# Shaping a nanobody against a bacterial GIY-YIG protein

How does a binder grip a surface where acids, bases and greasy side chains lie side by side? A charge that suits one neighbour may repel the next, and any polar group that gets buried has to give up its water. That was the problem posed by this site on a bacterial GIY-YIG domain-containing protein.

Here was the target: MAEQSWVVYLLKCGDNTLYCGVTNDLDRRLRQHNGEIKGGAKYTQARRPCELVYQEGCEDKSSAMKREYNLKQLSRIQKERLFERGA

And here was the starting nanobody: QVQLQESGGGLVQAGGSLTLSCAVSGLDVEYFAMGWFRQAPGKEREFVAAIYPLGDTTYYTDSVKGRFTISRDNAKNTVFLQMNSLKPEDTAVYYCAASKKGRVTYYSDESEYAYWGQGTQVTVSS

Computed backbone of the complex, before any changes:
Amino acid sequence: MAEQSWVVYLLKCGDNTLYCGVTNDLDRRLRQHNGEIKGGAKYTQARRPCELVYQEGCEDKSSAMKREYNLKQLSRIQKERLFERGA
Amino acid sequence: QVQLQESGGGLVQAGGSLTLSCAVSGLDVEYFAMGWFRQAPGKEREFVAAIYPLGDTTYYTDSVKGRFTISRDNAKNTVFLQMNSLKPEDTAVYYCAASKKGRVTYYSDESEYAYWGQGTQVTVSS
């Protein structure tokens, strides 16, 4: 039932940089990043507003952390191709 | 226009193997989550396997783990499902699917997939 609790995501921040994170509660985490509630990250706090541009569900925390590491190694162009296109 | 076309289905004896192919045009399979679903007679369509964009991260429903392998060939823009040790309960129409752009919140949820093939029949005789 709770097979999709972990998510890896990308934010596009106000300075056009990308932030990659993992969470088990994406809606709450986004509110934290954008200052609606406490608990944001120093990186995104300095670069608000941050827009969710990509997300993928993972089976568990370990899978999410491995996937986060892999996404962080990608070029900007590769990351853009995950979410930019098109209409 | 996005088009997904499955092939490779057929009749096979229990214990046998089949490879399904999904030829894709109109999107780059490397940058989408790709999935296989199946629908047995009288049942709802169910998740079989998924492969995530950019890499080899894969997920499988429990009943096929160790027997089925999803893969893709980015140069041919084609997704595969290698099915080994087939059982009569694997009999179904198999569908290839591609995610909505920018997300697959949960890989086994049909609503996360925007593009679907027409399916290929796999029949496993006992």

Every structure and every shift in binding was predicted, not measured. Numbering runs sequentially along each chain, not by an antibody scheme, and residues are the nanobody's unless I assign them to the target. Each candidate was built on the best design so far, which I call the template.

## Y31D, Y59S and Y106E

Introduced into the starting template, Y31D, Y59S and Y106E produced a loss in predicted binding. Each CDR gave up a tyrosine: Tyr31 had rested against the target's Gln78 and Arg81, Tyr59 against its Glu59, and Tyr106 against its Gln4. Losing so much aromatic surface was plausibly costly, but no reliable structure emerged to show it.

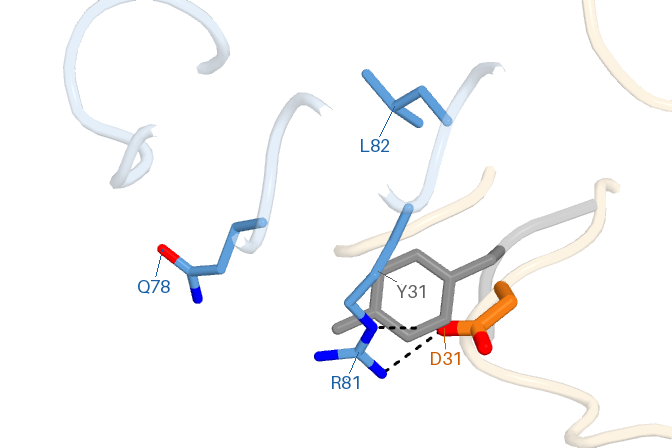
Y31D near the target's Gln78, Arg81 and Leu82, with the old side chain gray, the new one orange and target residues blue. These views use one predicted model apiece and draw its polar contacts as dashes; a bond that most other predictions lack is treated as absent in the text.

## P53G and T105L

In the presence of P53G and T105L, modelled binding appeared diminished. In CDR2, Pro53 had touched the target's Leu82, while Thr105 in CDR3 had hydrogen-bonded to its Gln55. Glycine loosens a loop and leucine lacks a hydroxyl, but with the pose uncertain, neither could be singled out.

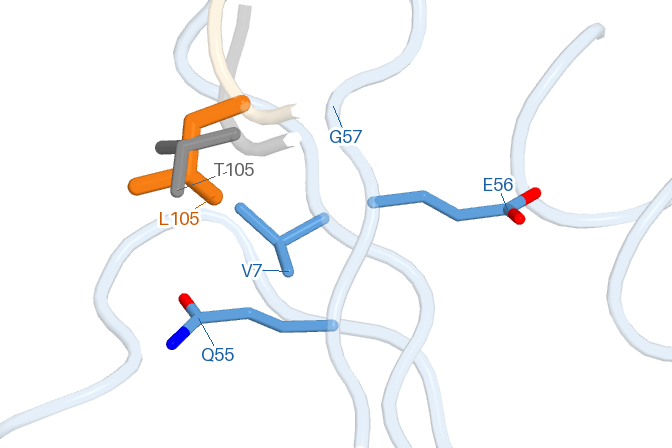
T105L beside the target's Val7, Gln55, Glu56 and Gly57.

## R103Y

R103Y seemed to hurt predicted binding. Arg103 in CDR3 had lain against the target's Gln55. Tyrosine kept that contact and added the target's Tyr54, while Lys65 gained a salt bridge to its Glu59. These contacts did not explain the loss.

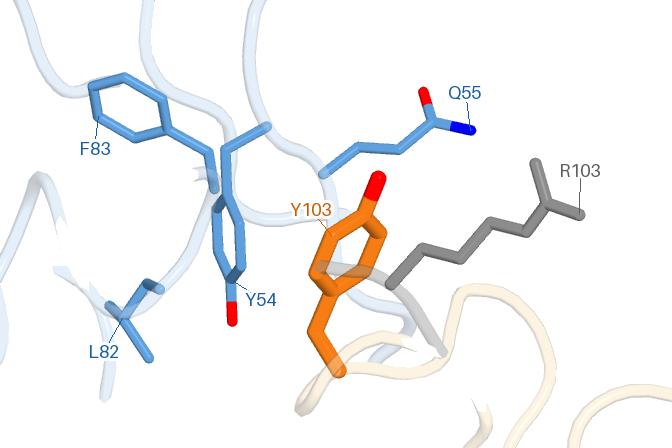
R103Y, with the old binder laid onto the new pose, near the target's Tyr54 and Gln55.

## K101Q

Placed in the template, K101Q produced no net change in computed binding and was not kept. Like lysine, glutamine at this CDR3 position bonded to the backbone of the target's Arg81 and leaned on its Phe83, suggesting that the positive charge was dispensable.

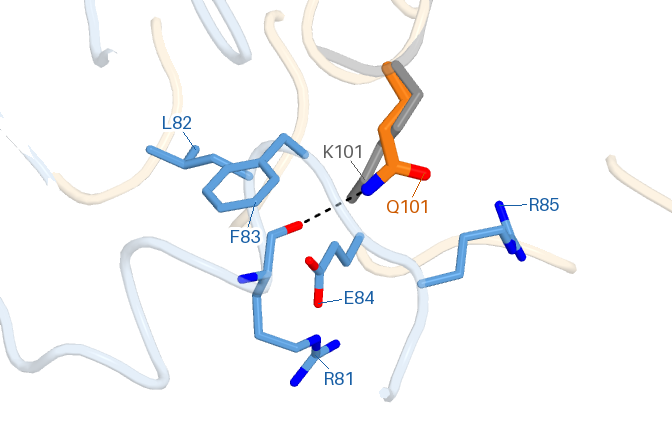
K101Q alongside the target's Arg81 through Arg85.

## Y52R and Y106W

With Y52R and Y106W present, predicted binding appeared enhanced, and this candidate became the template. Tyr52 in CDR2 had covered the target's Glu56 and Gly57, bonding to the latter's backbone. Arg52 instead formed a salt bridge with that glutamate, although it also lay against the target's like-charged Arg67.

In CDR3, Trp106 met the target's Ser5 instead of its Gln4, and elsewhere Tyr59 gained a hydrogen bond to its Glu59. The salt bridge was an attractive explanation, but the two changes were never separated.

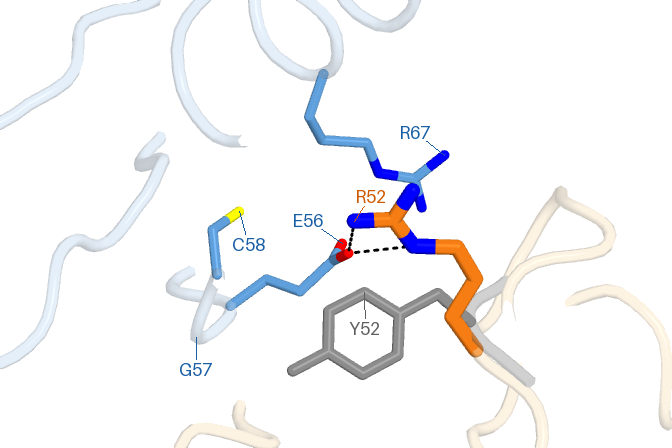
Y52R among the target's Glu56, Gly57, Cys58 and Arg67.

## Y59D and K101R

Y59D and K101R seemed to hurt modelled binding badly. Asp59 lost the tyrosine's hydrogen bond and only grazed the target's Glu59, setting acid near acid. Arg101 retained most of lysine's contacts and added a bond to the backbone of the target's Glu84, so position 59 was the likelier culprit.

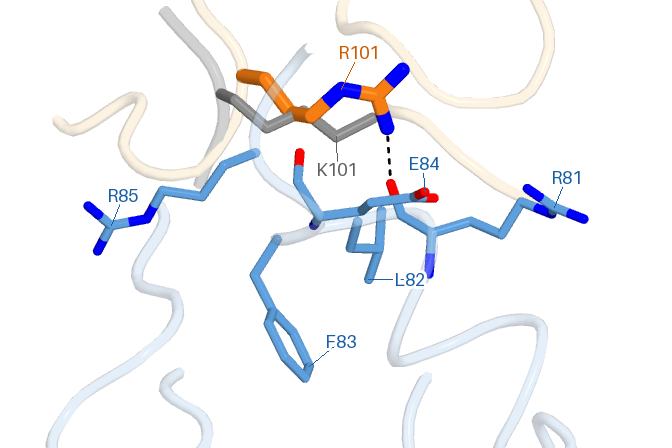
K101R near the target's Arg81, Phe83 and Glu84.

## L54W

Introduced alone, L54W produced a loss in expected binding. Leu54 in CDR2 had nestled against the target's Leu74 and Leu82. Tryptophan left the latter and spread over the target's Arg67, Asn70 and Leu71, while Gly102 lost its backbone bond to the target's Leu82. The bulky ring may have nudged the other loops out of place.

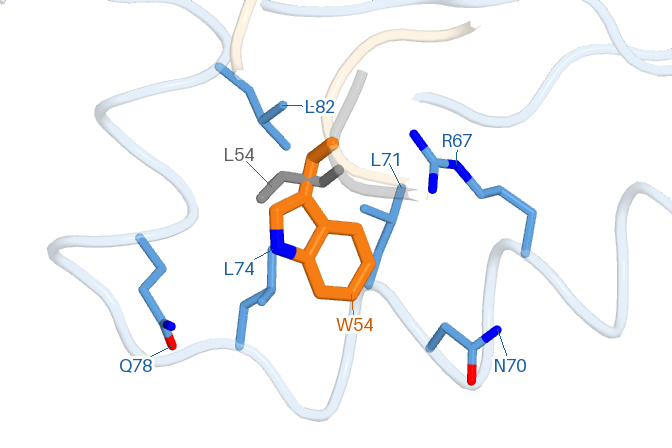
L54W among the target's Arg67, Asn70, Leu71, Leu74 and Leu82.

## Y59M

In the presence of Y59M, computed binding appeared weaker. Tyrosine had offered the target's Glu59 both a ring to rest on and a hydrogen bond, whereas methionine found no lasting partner. That suggested the tyrosine had been doing useful work.

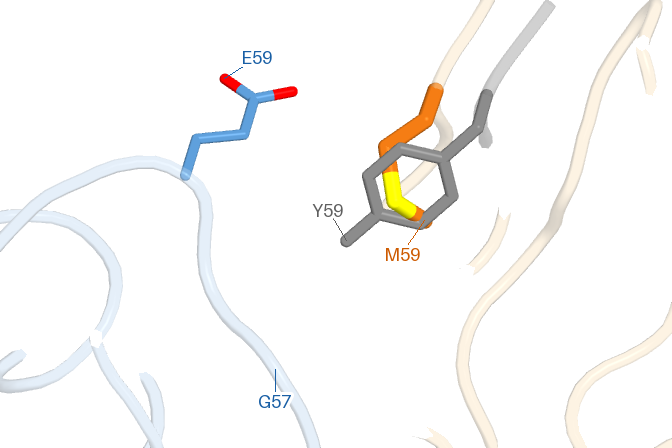
Y59M near the target's Gly57 and Glu59.

## L54D and V104M

L54D and V104M seemed to damage predicted binding severely, leaving no trustworthy pose. Aspartate would have brought a charge beside the target's Leu74 and Leu82. Val104 in CDR3 had paired backbone to backbone with the target's Gln55 and Gly57, a strand-like arrangement that suits valine. Either change could have been responsible.

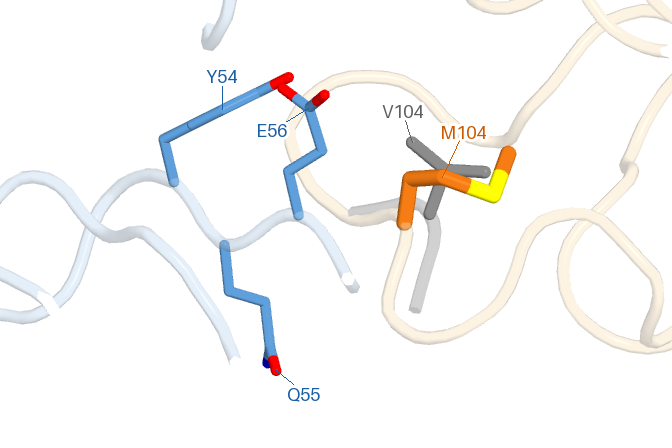
V104M beside the target's Tyr54, Gln55 and Glu56.

## Y59F and G102R

Added to the template, Y59F and G102R produced a large loss in modelled binding, and the nanobody could not be placed with confidence. Phenylalanine lacked the hydroxyl for bonding to the target's Glu59. Gly102 in CDR3 had made backbone bonds to the target's Gln55 and Leu82, a close approach that perhaps left no room for arginine.

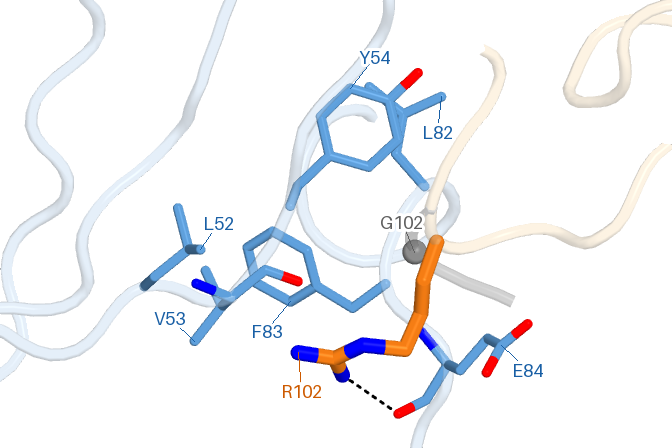
G102R near the target's Val53, Tyr54, Leu82 and Phe83.

## L54I

With L54I, predicted binding appeared unaffected, and the template stayed as it was. Isoleucine preserved the backbone bond to the target's Arg67 and the contacts with its Leu74 and Leu82, as one might expect from an isomer of leucine.

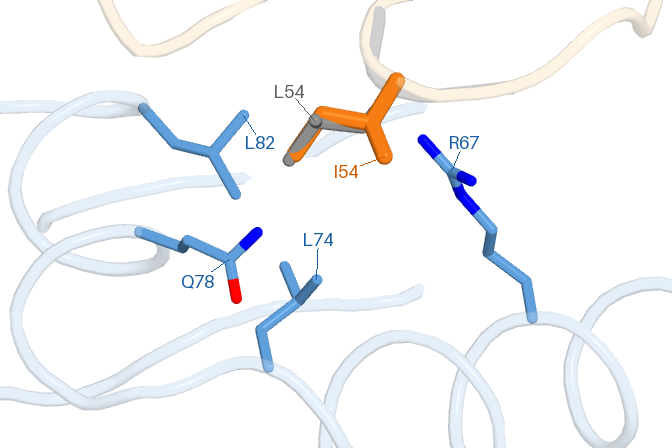
L54I among the target's Arg67, Leu74, Gln78 and Leu82.

## G102I and R103N

G102I and R103N seemed to hurt computed binding greatly. No dependable structure resulted, but isoleucine could have crowded the backbone bonds that glycine had made, and asparagine offered less surface than arginine to the target's Gln55.

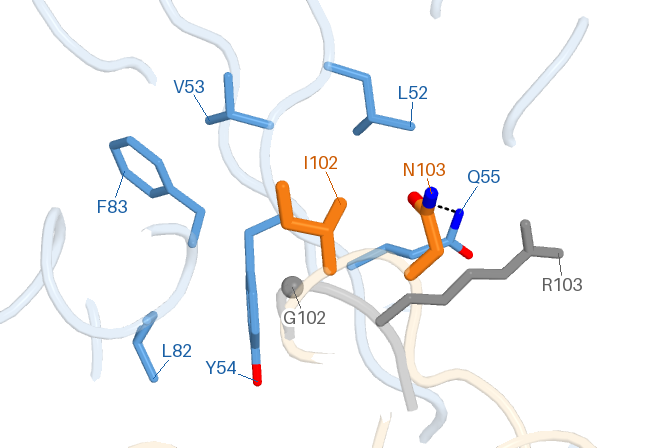
G102I and R103N near the target's Tyr54, Gln55, Leu82 and Phe83.

## Y31H and G102L

Introduced together, Y31H and G102L produced a steep loss in predicted binding, with no convincing pose. Histidine shrank the ring that had spanned the target's Gln78, Arg81 and Leu82. Replacing Gly102 had again coincided with a collapse, which pointed to crowding, though always alongside another change.

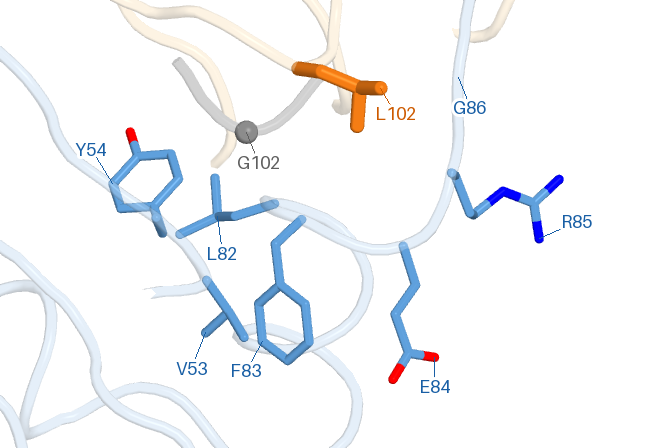
G102L near the target's Val53, Tyr54, Leu82 and Phe83.

## R52Q, P53W and T105M

In the presence of R52Q, P53W and T105M, modelled binding appeared sharply diminished. These changes removed the charge paired with the target's Glu56, put a large ring near its Arg67, and took away the hydroxyl beside its Gln55. The complex was too uncertain to apportion blame.

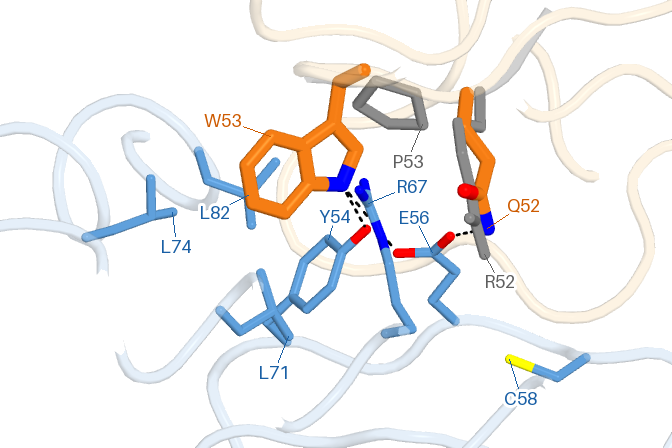
P53W and R52Q near the target's Glu56, Arg67, Leu71 and Leu82.

## T105V

T105V seemed to help predicted binding and was carried forward. Valine has nearly threonine's shape, with a methyl in place of the hydroxyl. It traded a hydrogen bond to the target's Gln55 for packing against that residue and the target's Val7. Perhaps the bond had scarcely repaid the cost of stripping water from the hydroxyl. The longer leucine and methionine had appeared only in poorer candidates, so compactness may have mattered too.

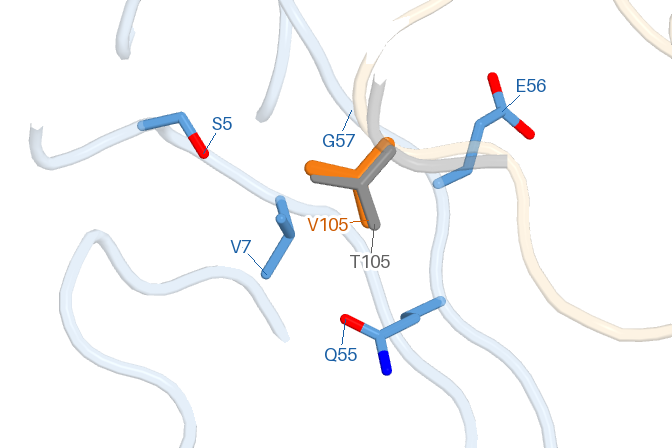
T105V beside the target's Ser5, Val7 and Gln55.

## K101E and W106R

Brought into that template, K101E and W106R produced a gain in computed binding, and both were kept. Glu101 gave up lysine's contacts with the target's Arg81 through Glu84 and formed a salt bridge with its Arg85. Val2, Leu27 and Phe32 also gathered around that arginine. Arg106 lost tryptophan's contact with the target's Ser5 and merely brushed its Glu3. The new charge pair looked the likelier contributor, but it was not isolated.

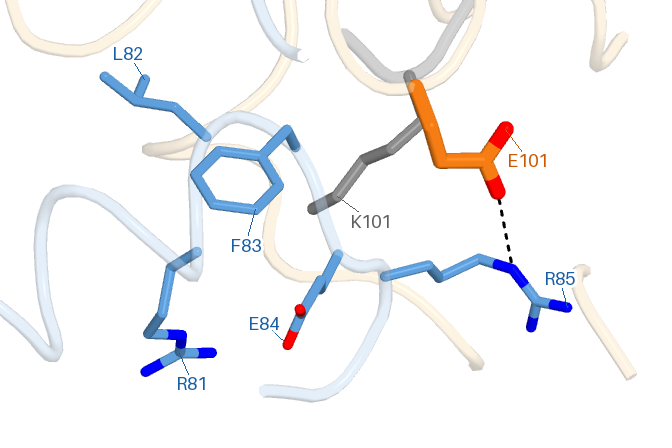
K101E alongside the target's Arg81 through Arg85.

## G26D, F32Y and L54Q

With G26D, F32Y and L54Q present, predicted binding appeared enhanced, and all three were retained. In CDR1, Asp26 only skimmed the target's Arg85, as glycine had, and Tyr32 touched it less than phenylalanine had. Gln54 kept the backbone bond to the target's Arg67 but let go of its Leu74 and Leu82. Glu101 lost its salt bridge, and Val105 its contact with the target's Val7. The contacts therefore left this gain unexplained.

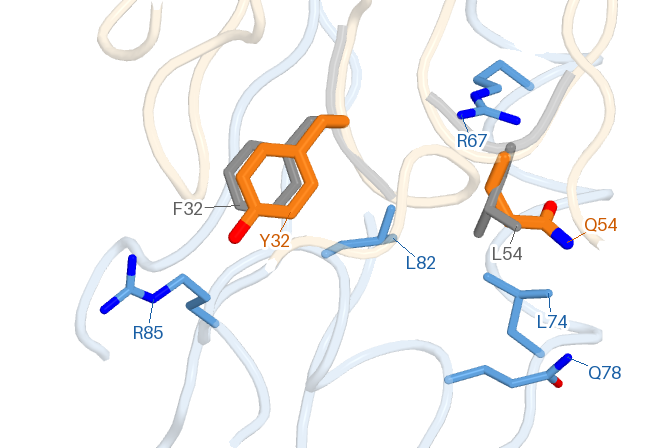
L54Q and F32Y with the target's Arg67, Leu74, Leu82 and Arg85.

## What this target asked of a binder

That last candidate was the best overall, predicted to bind far better than the start. It carried G26D, F32Y, Y52R, L54Q, K101E, T105V and, by way of tryptophan, Y106R.

Its sequence was: QVQLQESGGGLVQAGGSLTLSCAVSDLDVEYYAMGWFRQAPGKEREFVAAIRPQGDTTYYTDSVKGRFTISRDNAKNTVFLQMNSLKPEDTAVYYCAASKEGRVVRYSDESEYAYWGQGTQVTVSS

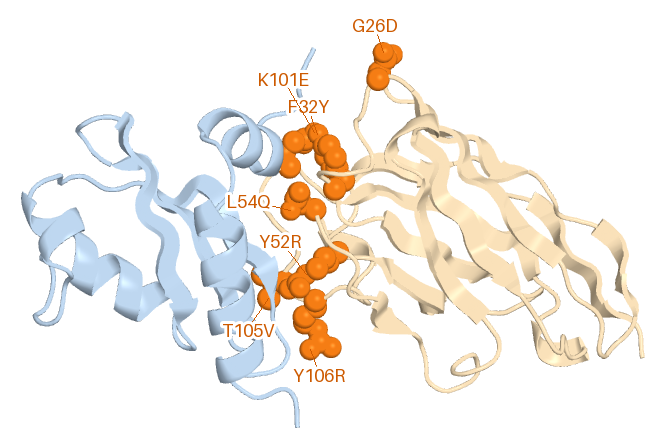
The final complex, with the target pale blue, the binder pale orange and side chains that differ from the start as orange spheres.

So what did the predictions favor? At the centre was backbone pairing, from Gly102 and Val104 to the target's Gln55, Gly57 and Leu82. Beside it, arginine was preferred to tyrosine at 103, and compact, nonpolar valine to threonine at 105. The better designs also kept Tyr31's ring across the target's Gln78, Arg81 and Leu82, set positive Arg52 against its Glu56, and placed Glu101 by its Arg85, though that last salt bridge did not persist.

Positions 53 and 54 held the target's Arg67 through their backbones, with proline at 53 and a medium-sized, uncharged side chain at 54, which did not have to be greasy. Tyrosine remained the favored residue at 59, despite lying outside the final core contacts.

The predictions argued against tryptophan at 54 and methionine at 59. More tentatively, because these came with other changes, they argued against aspartate at 31, 54 or 59, against replacing Pro53, and against adding a bulky side chain at 102.